Target, the bacterial small ribosomal subunit protein bS18: MATRKRIFPRQKVCRFCADKKLVIDYKEVRTLRNFVTERGKIIPRRIYGNCAKHQRKLTDAIKKARQIALLPYSGATQY

Starting binder, a nanobody: QVQLQESGGGLVQAGSSLRLACAATGSISGINELGWYRQAPGKQRGMVAIIFRLGFIAYADSVKGRFTISRDNAKNTVYLQMNSLKPEDTATYYCHALLIEDTGDGFDAEDYWGQGTQVTVSS

Folding the sequences together gives this model.
Amino acid sequence: MATRKRIFPRQKVCRFCADKKLVIDYKEVRTLRNFVTERGKIIPRRIYGNCAKHQRKLTDAIKKARQIALLPYSGATQY
Amino acid sequence: QVQLQESGGGLVQAGSSLRLACAATGSISGINELGWYRQAPGKQRGMVAIIFRLGFIAYADSVKGRFTISRDNAKNTVYLQMNSLKPEDTATYYCHALLIEDTGDGFDAEDYWGQGTQVTVSS
Repeated sequence: MATRKRIFPRQKVCRFCADKKLVIDYKEVRTLRNFVTERGKIIPRRIYGNCAKHQRKLTDAIKKARQIALLPYSGATQY
Repeated sequence: QVQLQESGGGLVQAGSSLRLACAATGSISGINELGWYRQAPGKQRGMVAIIFRLGFIAYADSVKGRFTISRDNAKNTVYLQMNSLKPEDTATYYCHALLIEDTGDGFDAEDYWGQGTQVTVSS
């Protein structure tokens, strides 16, 4: 029979552990935008599977980018 | 509601190239990540290459410079061009889509996986 639904465990792979050339930097807005929703909310580590260290760095960078208006705060749409 | 179908796997000799394709159907406009993972026997599934909705691309260090991910939005297809294949690249390759929905109060996230395509690289 055709497989129309798949039930797989959530793949937990820290992108920053896997790709060491990726830089977590508050000035790298294109990178940071992938880790916030369209409403500007920071996506929890459980969804992407980022390790605790990289998630802390990511959260700190996003908060700093918000403070200097490189990224919107939650509830604002910049696209 | 997203369905993924891989193609392009096979048995090749070291140094050869392969191109994998993953066709996505259904409601794909909301896909947050689309990409490739691989799993060799006895190992955990690992990231190979991911393209985000905003065009950001991540590669595993072990494939960087040899593999290229690309997307054809008109055909709703993501590709993995695999060059300079090594026996260590032998694995089942899975297409993966991550959908994230901001529900205002929290997050809904769904992972979709293809059935997998075997890539075997002989020395």

Residues are numbered sequentially along each chain, not by an antibody scheme. The target site combines hydrophobic residues (L22, F35, I43, I47, Y48), polar N34 and T37, acidic D19 and E38, and many basic side chains, including R15, R39 and K41. The nanobody meets it with all three CDR loops and some framework.

All structures and binding outcomes here come from computation, not experiment. Each variant is compared with its parent, the best design so far.

## Variant 1: G104→S

What does G104→S in CDR3 do to binding?

Prediction: It leaves binding about the same, so the parent stays. Position 104 loses its backbone hydrogen bond to target K41, but binder T103 picks one up, which may compensate.

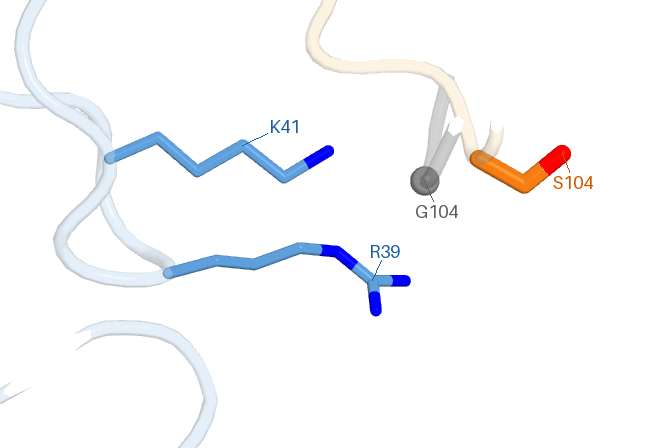
G104→S near target R39 and K41, with the old residue gray, the new one orange and the target blue. Only one of the repeated predictions is pictured each time, with dashes for its possible hydrogen bonds; some don't hold up in repeat predictions, and the text doesn't count them.

## Variant 2: D105→N, F107→W

Do these CDR3 mutations undermine what the parent does well?

Prediction: No, the variant keeps pace, but is not adopted. W107 retains phenylalanine's contacts with target T37, K41, I43, P44 and I47 and adds I42, while N105 makes no lasting contact. The larger ring brings no evident benefit here.

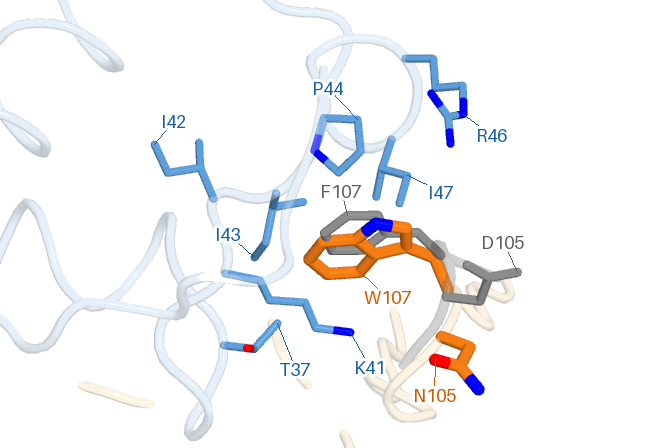
F107→W and D105→N near target K41, I42 and I43.

## Variant 3: L54→H, F107→W

With L54→H in CDR2 and F107→W, does the binder hold on any differently?

Prediction: Not really, and the parent stays. H54 still lies against target R33 and adds packing and a backbone hydrogen bond with N34. W107 gains target I42 but loses I47, so gains and losses may cancel.

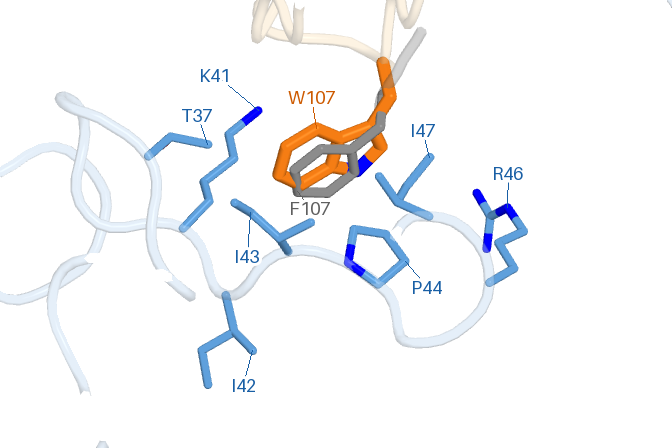
F107→W beside target I42, I43 and I47.

## Variant 4: L54→A

What follows for target engagement from L54→A?

Prediction: Probably no change, so leucine stays. Alanine gives up contact with target R33, while its backbone bonds to N34. Leucine's bulk appears dispensable.

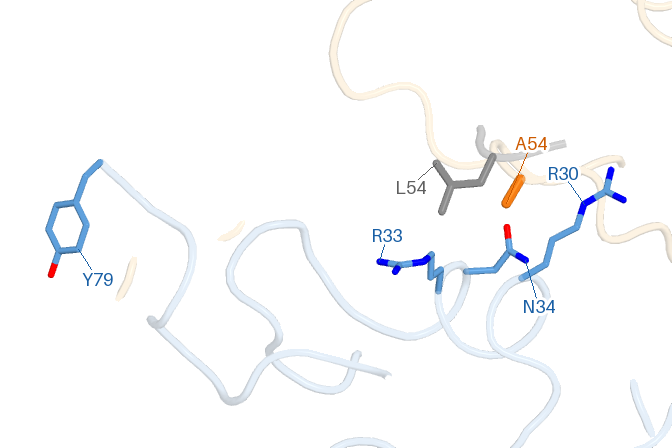
L54→A near target R30, R33 and N34.

## Variant 5: R53→P, Y59→F

Does binding get worse or better with these CDR2 mutations?

Prediction: Most likely neither, and the parent stays. Proline removes the salt bridge to target E38, while binder L54 gains a backbone hydrogen bond to target R30. F59 keeps its backbone bond to target D19, which needs no hydroxyl.

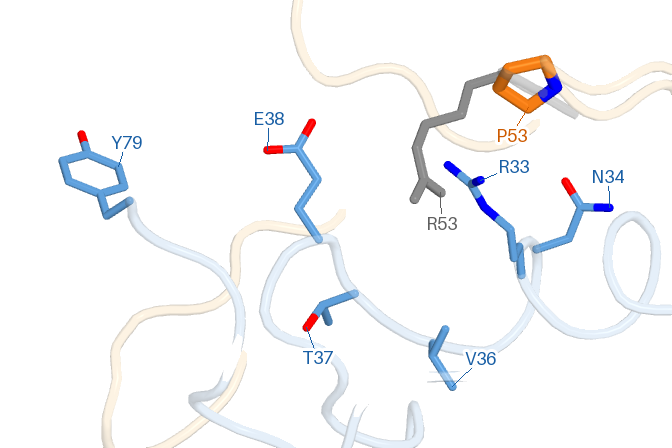
R53→P near target N34 and E38.

## Variant 6: G104→L

How does G104→L affect binding?

Prediction: Binding is essentially unchanged, so glycine stays. Leucine finds no stable partner, and binder T103 again takes over the backbone bond to target K41.

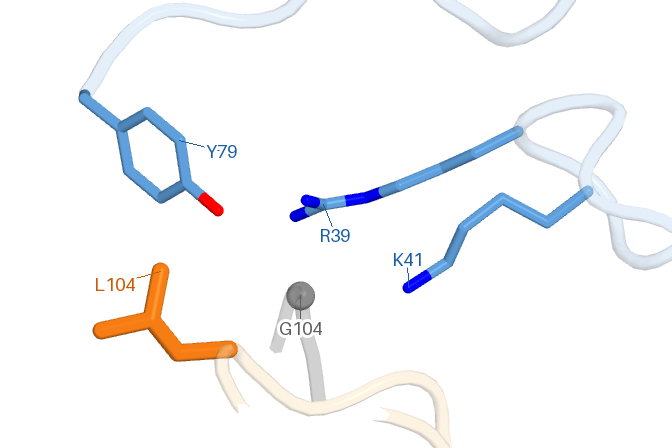
G104→L near target R39 and K41.

## Variant 7: A58→V

Does A58→V in CDR2 undercut the parent?

Prediction: No, it stays level and is not carried forward. Alanine only grazes target D19 and L22, whereas the larger valine rests against R15. Losses elsewhere, including binder N32's hydrogen bond to target Y48, may offset this.

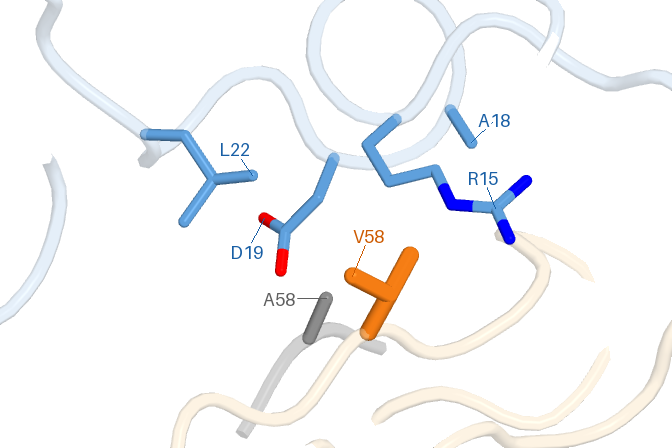
A58→V among target R15, D19 and L22.

## Variant 8: N32→R, L98→R

If we swap in N32→R in CDR1 and L98→R in CDR3, does the hold change?

Prediction: It is much as before, and the parent stays. R32 hydrogen-bonds to the backbone of target N34 and V36 instead of to Y48. R98 trades hydrophobic contact with target I47 and Y48 for a bond to the I47 backbone. It also approaches target R10 and R15, where repulsion may cancel any gain.

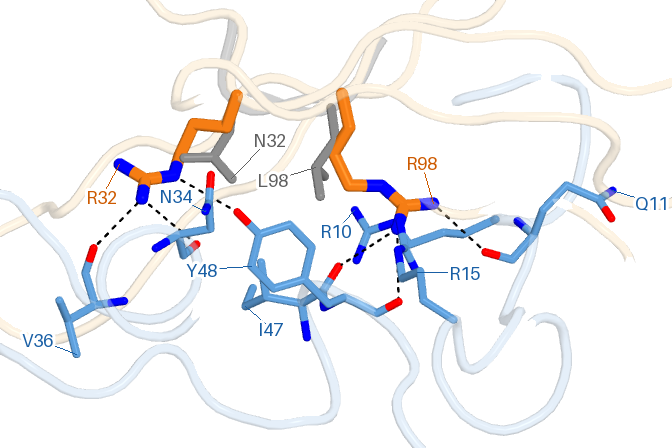
L98→R and N32→R near target R10, R15, N34 and V36.

## Variant 9: E33→Y, F56→M

What should E33→Y in CDR1 and F56→M in CDR2 mean for engagement?

Prediction: Probably no difference, so neither is kept. Y33 replaces the salt bridge to target R15 with a hydrogen bond. Flexible M56 preserves the ring's contacts with target L22, T31 and N34, and adds F35.

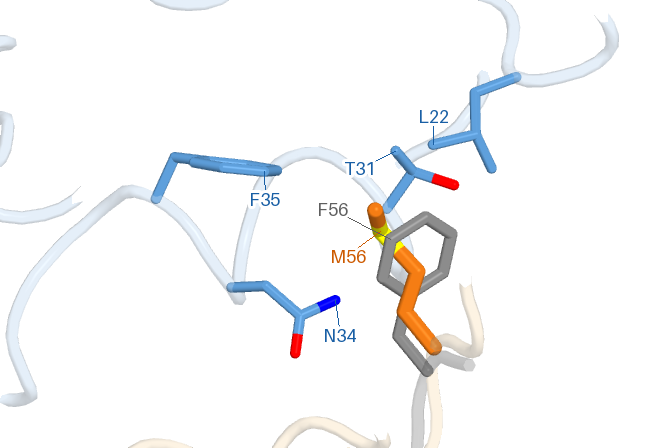
F56→M among target L22, T31, N34 and F35.

## Variant 10: F56→Q, D105→E

Is binding worse or better with F56→Q and D105→E?

Prediction: Better, most likely, and this becomes the parent. Q56 still touches target L22 and T31, and now hydrogen-bonds to N34, so an amide may suit this partly polar patch. Binder F52 gains target L22, and binder L54 gains target R30. E105, like aspartate, only brushes target K41, but neither mutation is tested alone.

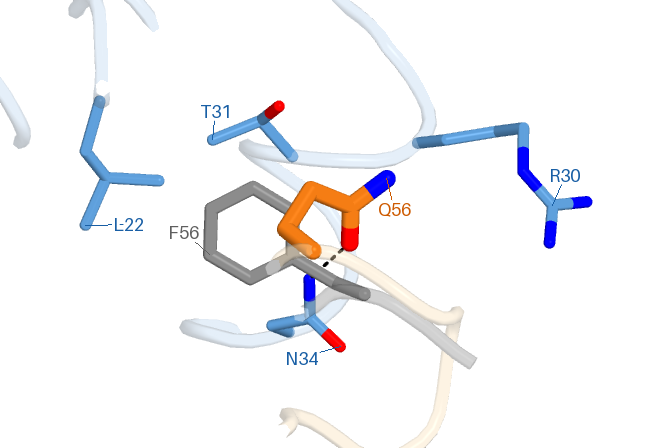
F56→Q among target L22, R30, T31 and N34.

## Variant 11: N32→G, R53→P

What do N32→G and R53→P do to binding?

Prediction: They impair it and are dropped. Both original residues make only marginal contact in this parent; G32 makes none, and P53 skims target N34. Binder L54 loses its packing against target R30. Glycine's flexibility or proline's rigidity may disturb the loops.

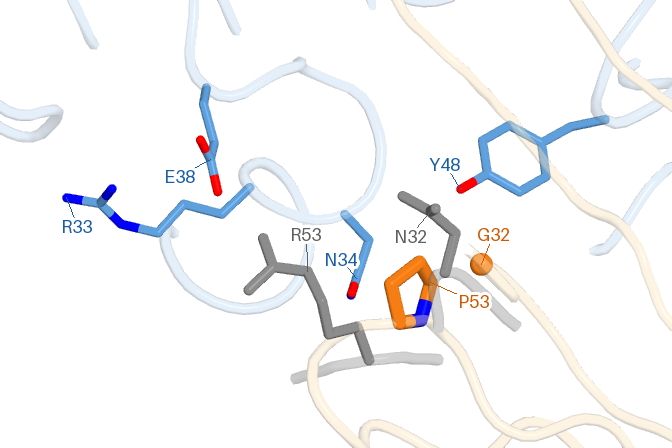
R53→P and N32→G near target N34, E38 and Y48.

## Variant 12: F107→I

Does F107→I undermine the parent's strengths?

Prediction: No, it builds on them and becomes the parent. Isoleucine keeps target T37, K41, P44 and I47, giving up I43. Binder D102 gains a salt bridge and a backbone hydrogen bond to target R39, suggesting that the smaller, branched side chain lets CDR3 settle more favorably.

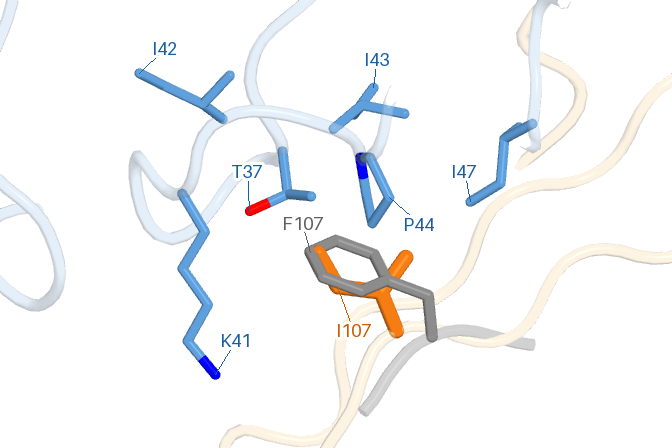
F107→I beside target T37, K41, P44 and I47.

## Variant 13: R53→H

With R53→H, does the binder grip any differently?

Prediction: Yes, its grip weakens, so arginine stays. Neither side chain makes much contact here, so direct contacts do not explain the result. Elsewhere, binder L54 loses its backbone bond to target N34, and binder D61 nears the like-charged target D19.

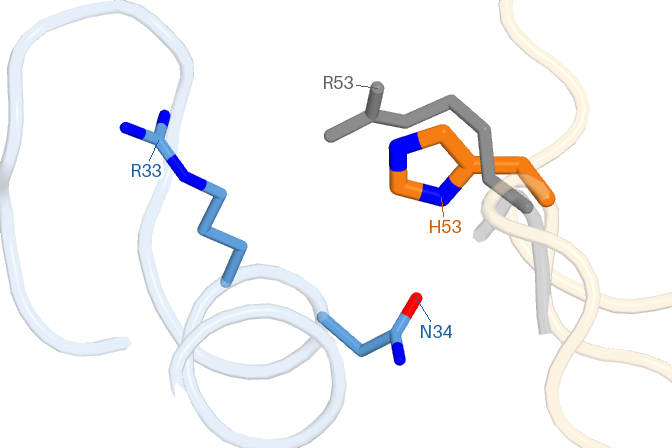
R53→H near target R33 and N34.

## Variant 14: Y59→F, D102→F

How should engagement respond to Y59→F with D102→F in CDR3?

Prediction: It is probably far weaker, and the parent stays. F59 keeps its backbone bond to target D19. F102 still touches target T37 but loses aspartate's hydrogen bonds and its salt bridges to R39 and K41. Removing an acid from this basic patch is a plausible cause, although the mutation is not isolated.

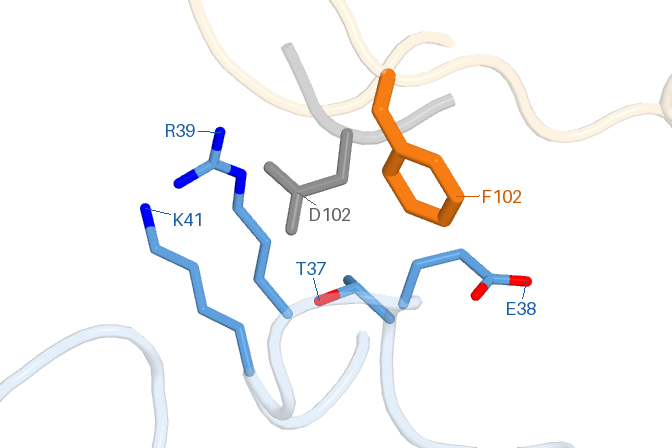
D102→F beside target T37, R39 and K41.

## Variant 15: E101→Y, I107→L

Do these CDR3 mutations make binding worse or better?

Prediction: Worse, most likely, so both are dropped. Position 101 has no lasting contact either way. L107 exchanges target I47 for I43 and adds a backbone bond to R46, while binder L54 loses contact with target R30. Side-chain shape may matter, but so may the lost negative charge near a basic target.

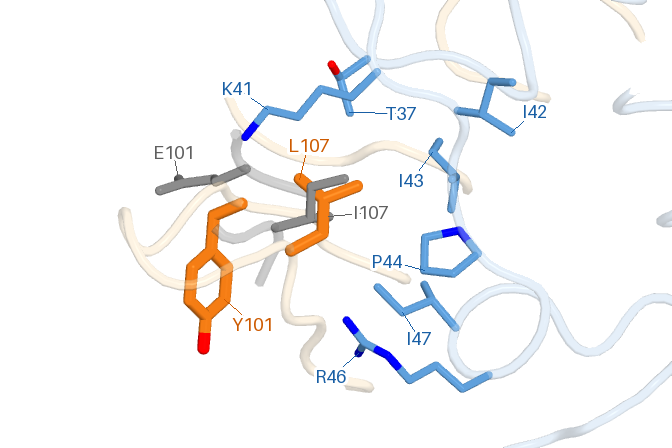
I107→L and E101→Y near target I43, R46 and I47.

## Variant 16: L54→Y, A109→G

What do L54→Y in CDR2 and A109→G in CDR3 do to binding?

Prediction: They enhance it, giving a new parent. Y54 keeps the backbone bonds to target R30 and N34 and still lies against R33 and N34. G109 loses a backbone bond to target R6 and most contact with I47. These contacts do not explain the gain.

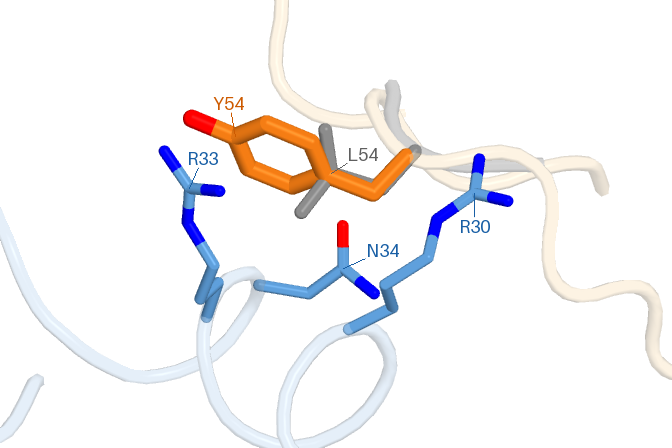
L54→Y beside target R30, R33 and N34.

## Variant 17: F52→M, R53→I

Do these CDR2 mutations undermine what the parent achieves?

Prediction: Yes, they weaken binding and are dropped. M52 keeps target R15, N34, F35 and Y48 but loses L22. Binder positions 32, 53 and 56 all lose hydrogen bonds to target N34, suggesting that the pair disrupts a shared network.

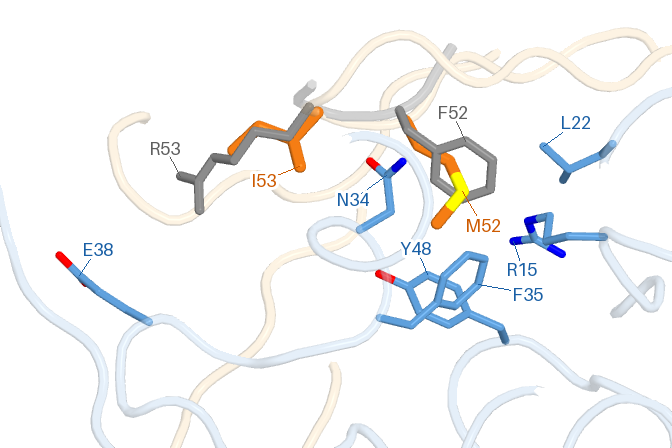
F52→M and R53→I near target L22, N34 and F35.

## Variant 18: N32→Y, I57→T

With N32→Y in CDR1 and I57→T in CDR2, does the hold differ?

Prediction: Yes, the binder holds on better, and both are kept. Y32 trades hydrogen bonds to target N34 and Y48 for one to the V36 backbone, and packs against N34 and I43. Its ring may bridge these polar and hydrophobic surfaces. T57, like isoleucine, only grazes target D19 and L22, though its contribution cannot be separated.

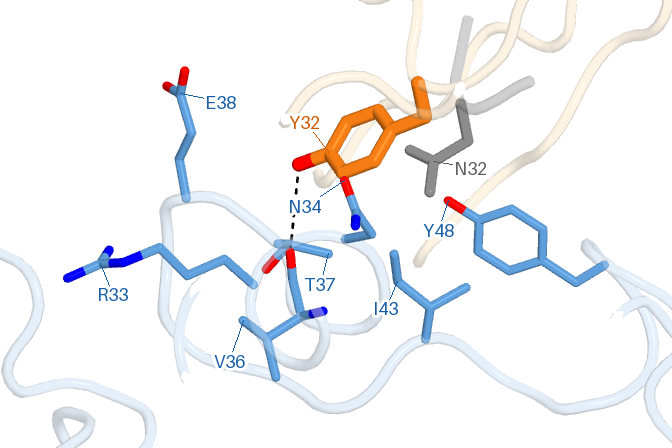
N32→Y among target N34, V36, I43 and Y48.

## The final design

The best design overall is: QVQLQESGGGLVQAGSSLRLACAATGSISGIYELGWYRQAPGKQRGMVAIIFRYGQTAYADSVKGRFTISRDNAKNTVYLQMNSLKPEDTATYYCHALLIEDTGEGIDGEDYWGQGTQVTVSS

It carries N32→Y, L54→Y, F56→Q, I57→T, D105→E, F107→I and A109→G. It is predicted to bind far better than the starting nanobody, with a confidently modelled interface.

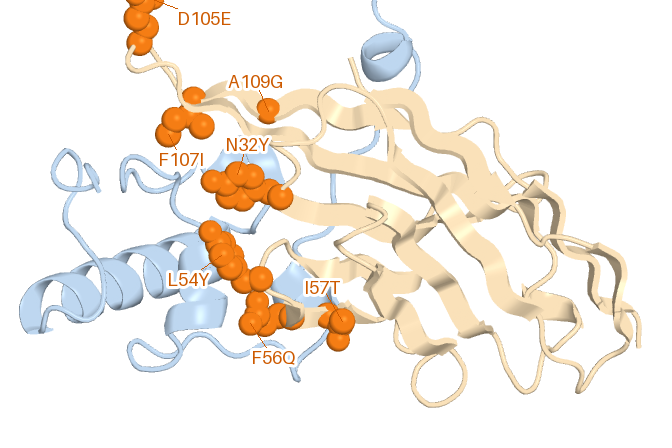
The final complex, with the target pale blue, the binder pale orange and the changed side chains as orange spheres.

## What this target wants

The predictions favor hydrophobic side chains at binder positions 52, 98, 100 and 107, covering target F35, I43, P44, I47 and Y48. Isoleucine at 107 is the only improvement shown by a single mutation.

Around this center, the favored designs pair charges: binder D102 with target R39 and K41, binder E33 with target R15, and binder K64 with target D19. They also surround target N34 with residues that can both pack and hydrogen-bond, namely binder Y32, Y54 and Q56, each introduced alongside another mutation.

The predictions argue for keeping binder R53, whose replacement is at best neutral. Paired mutations also advise caution about removing the acid at 102, replacing the ring at 52 or using leucine at 107. Extra bulk at 104 and tryptophan at 107 bring no predicted gain in the variants tried.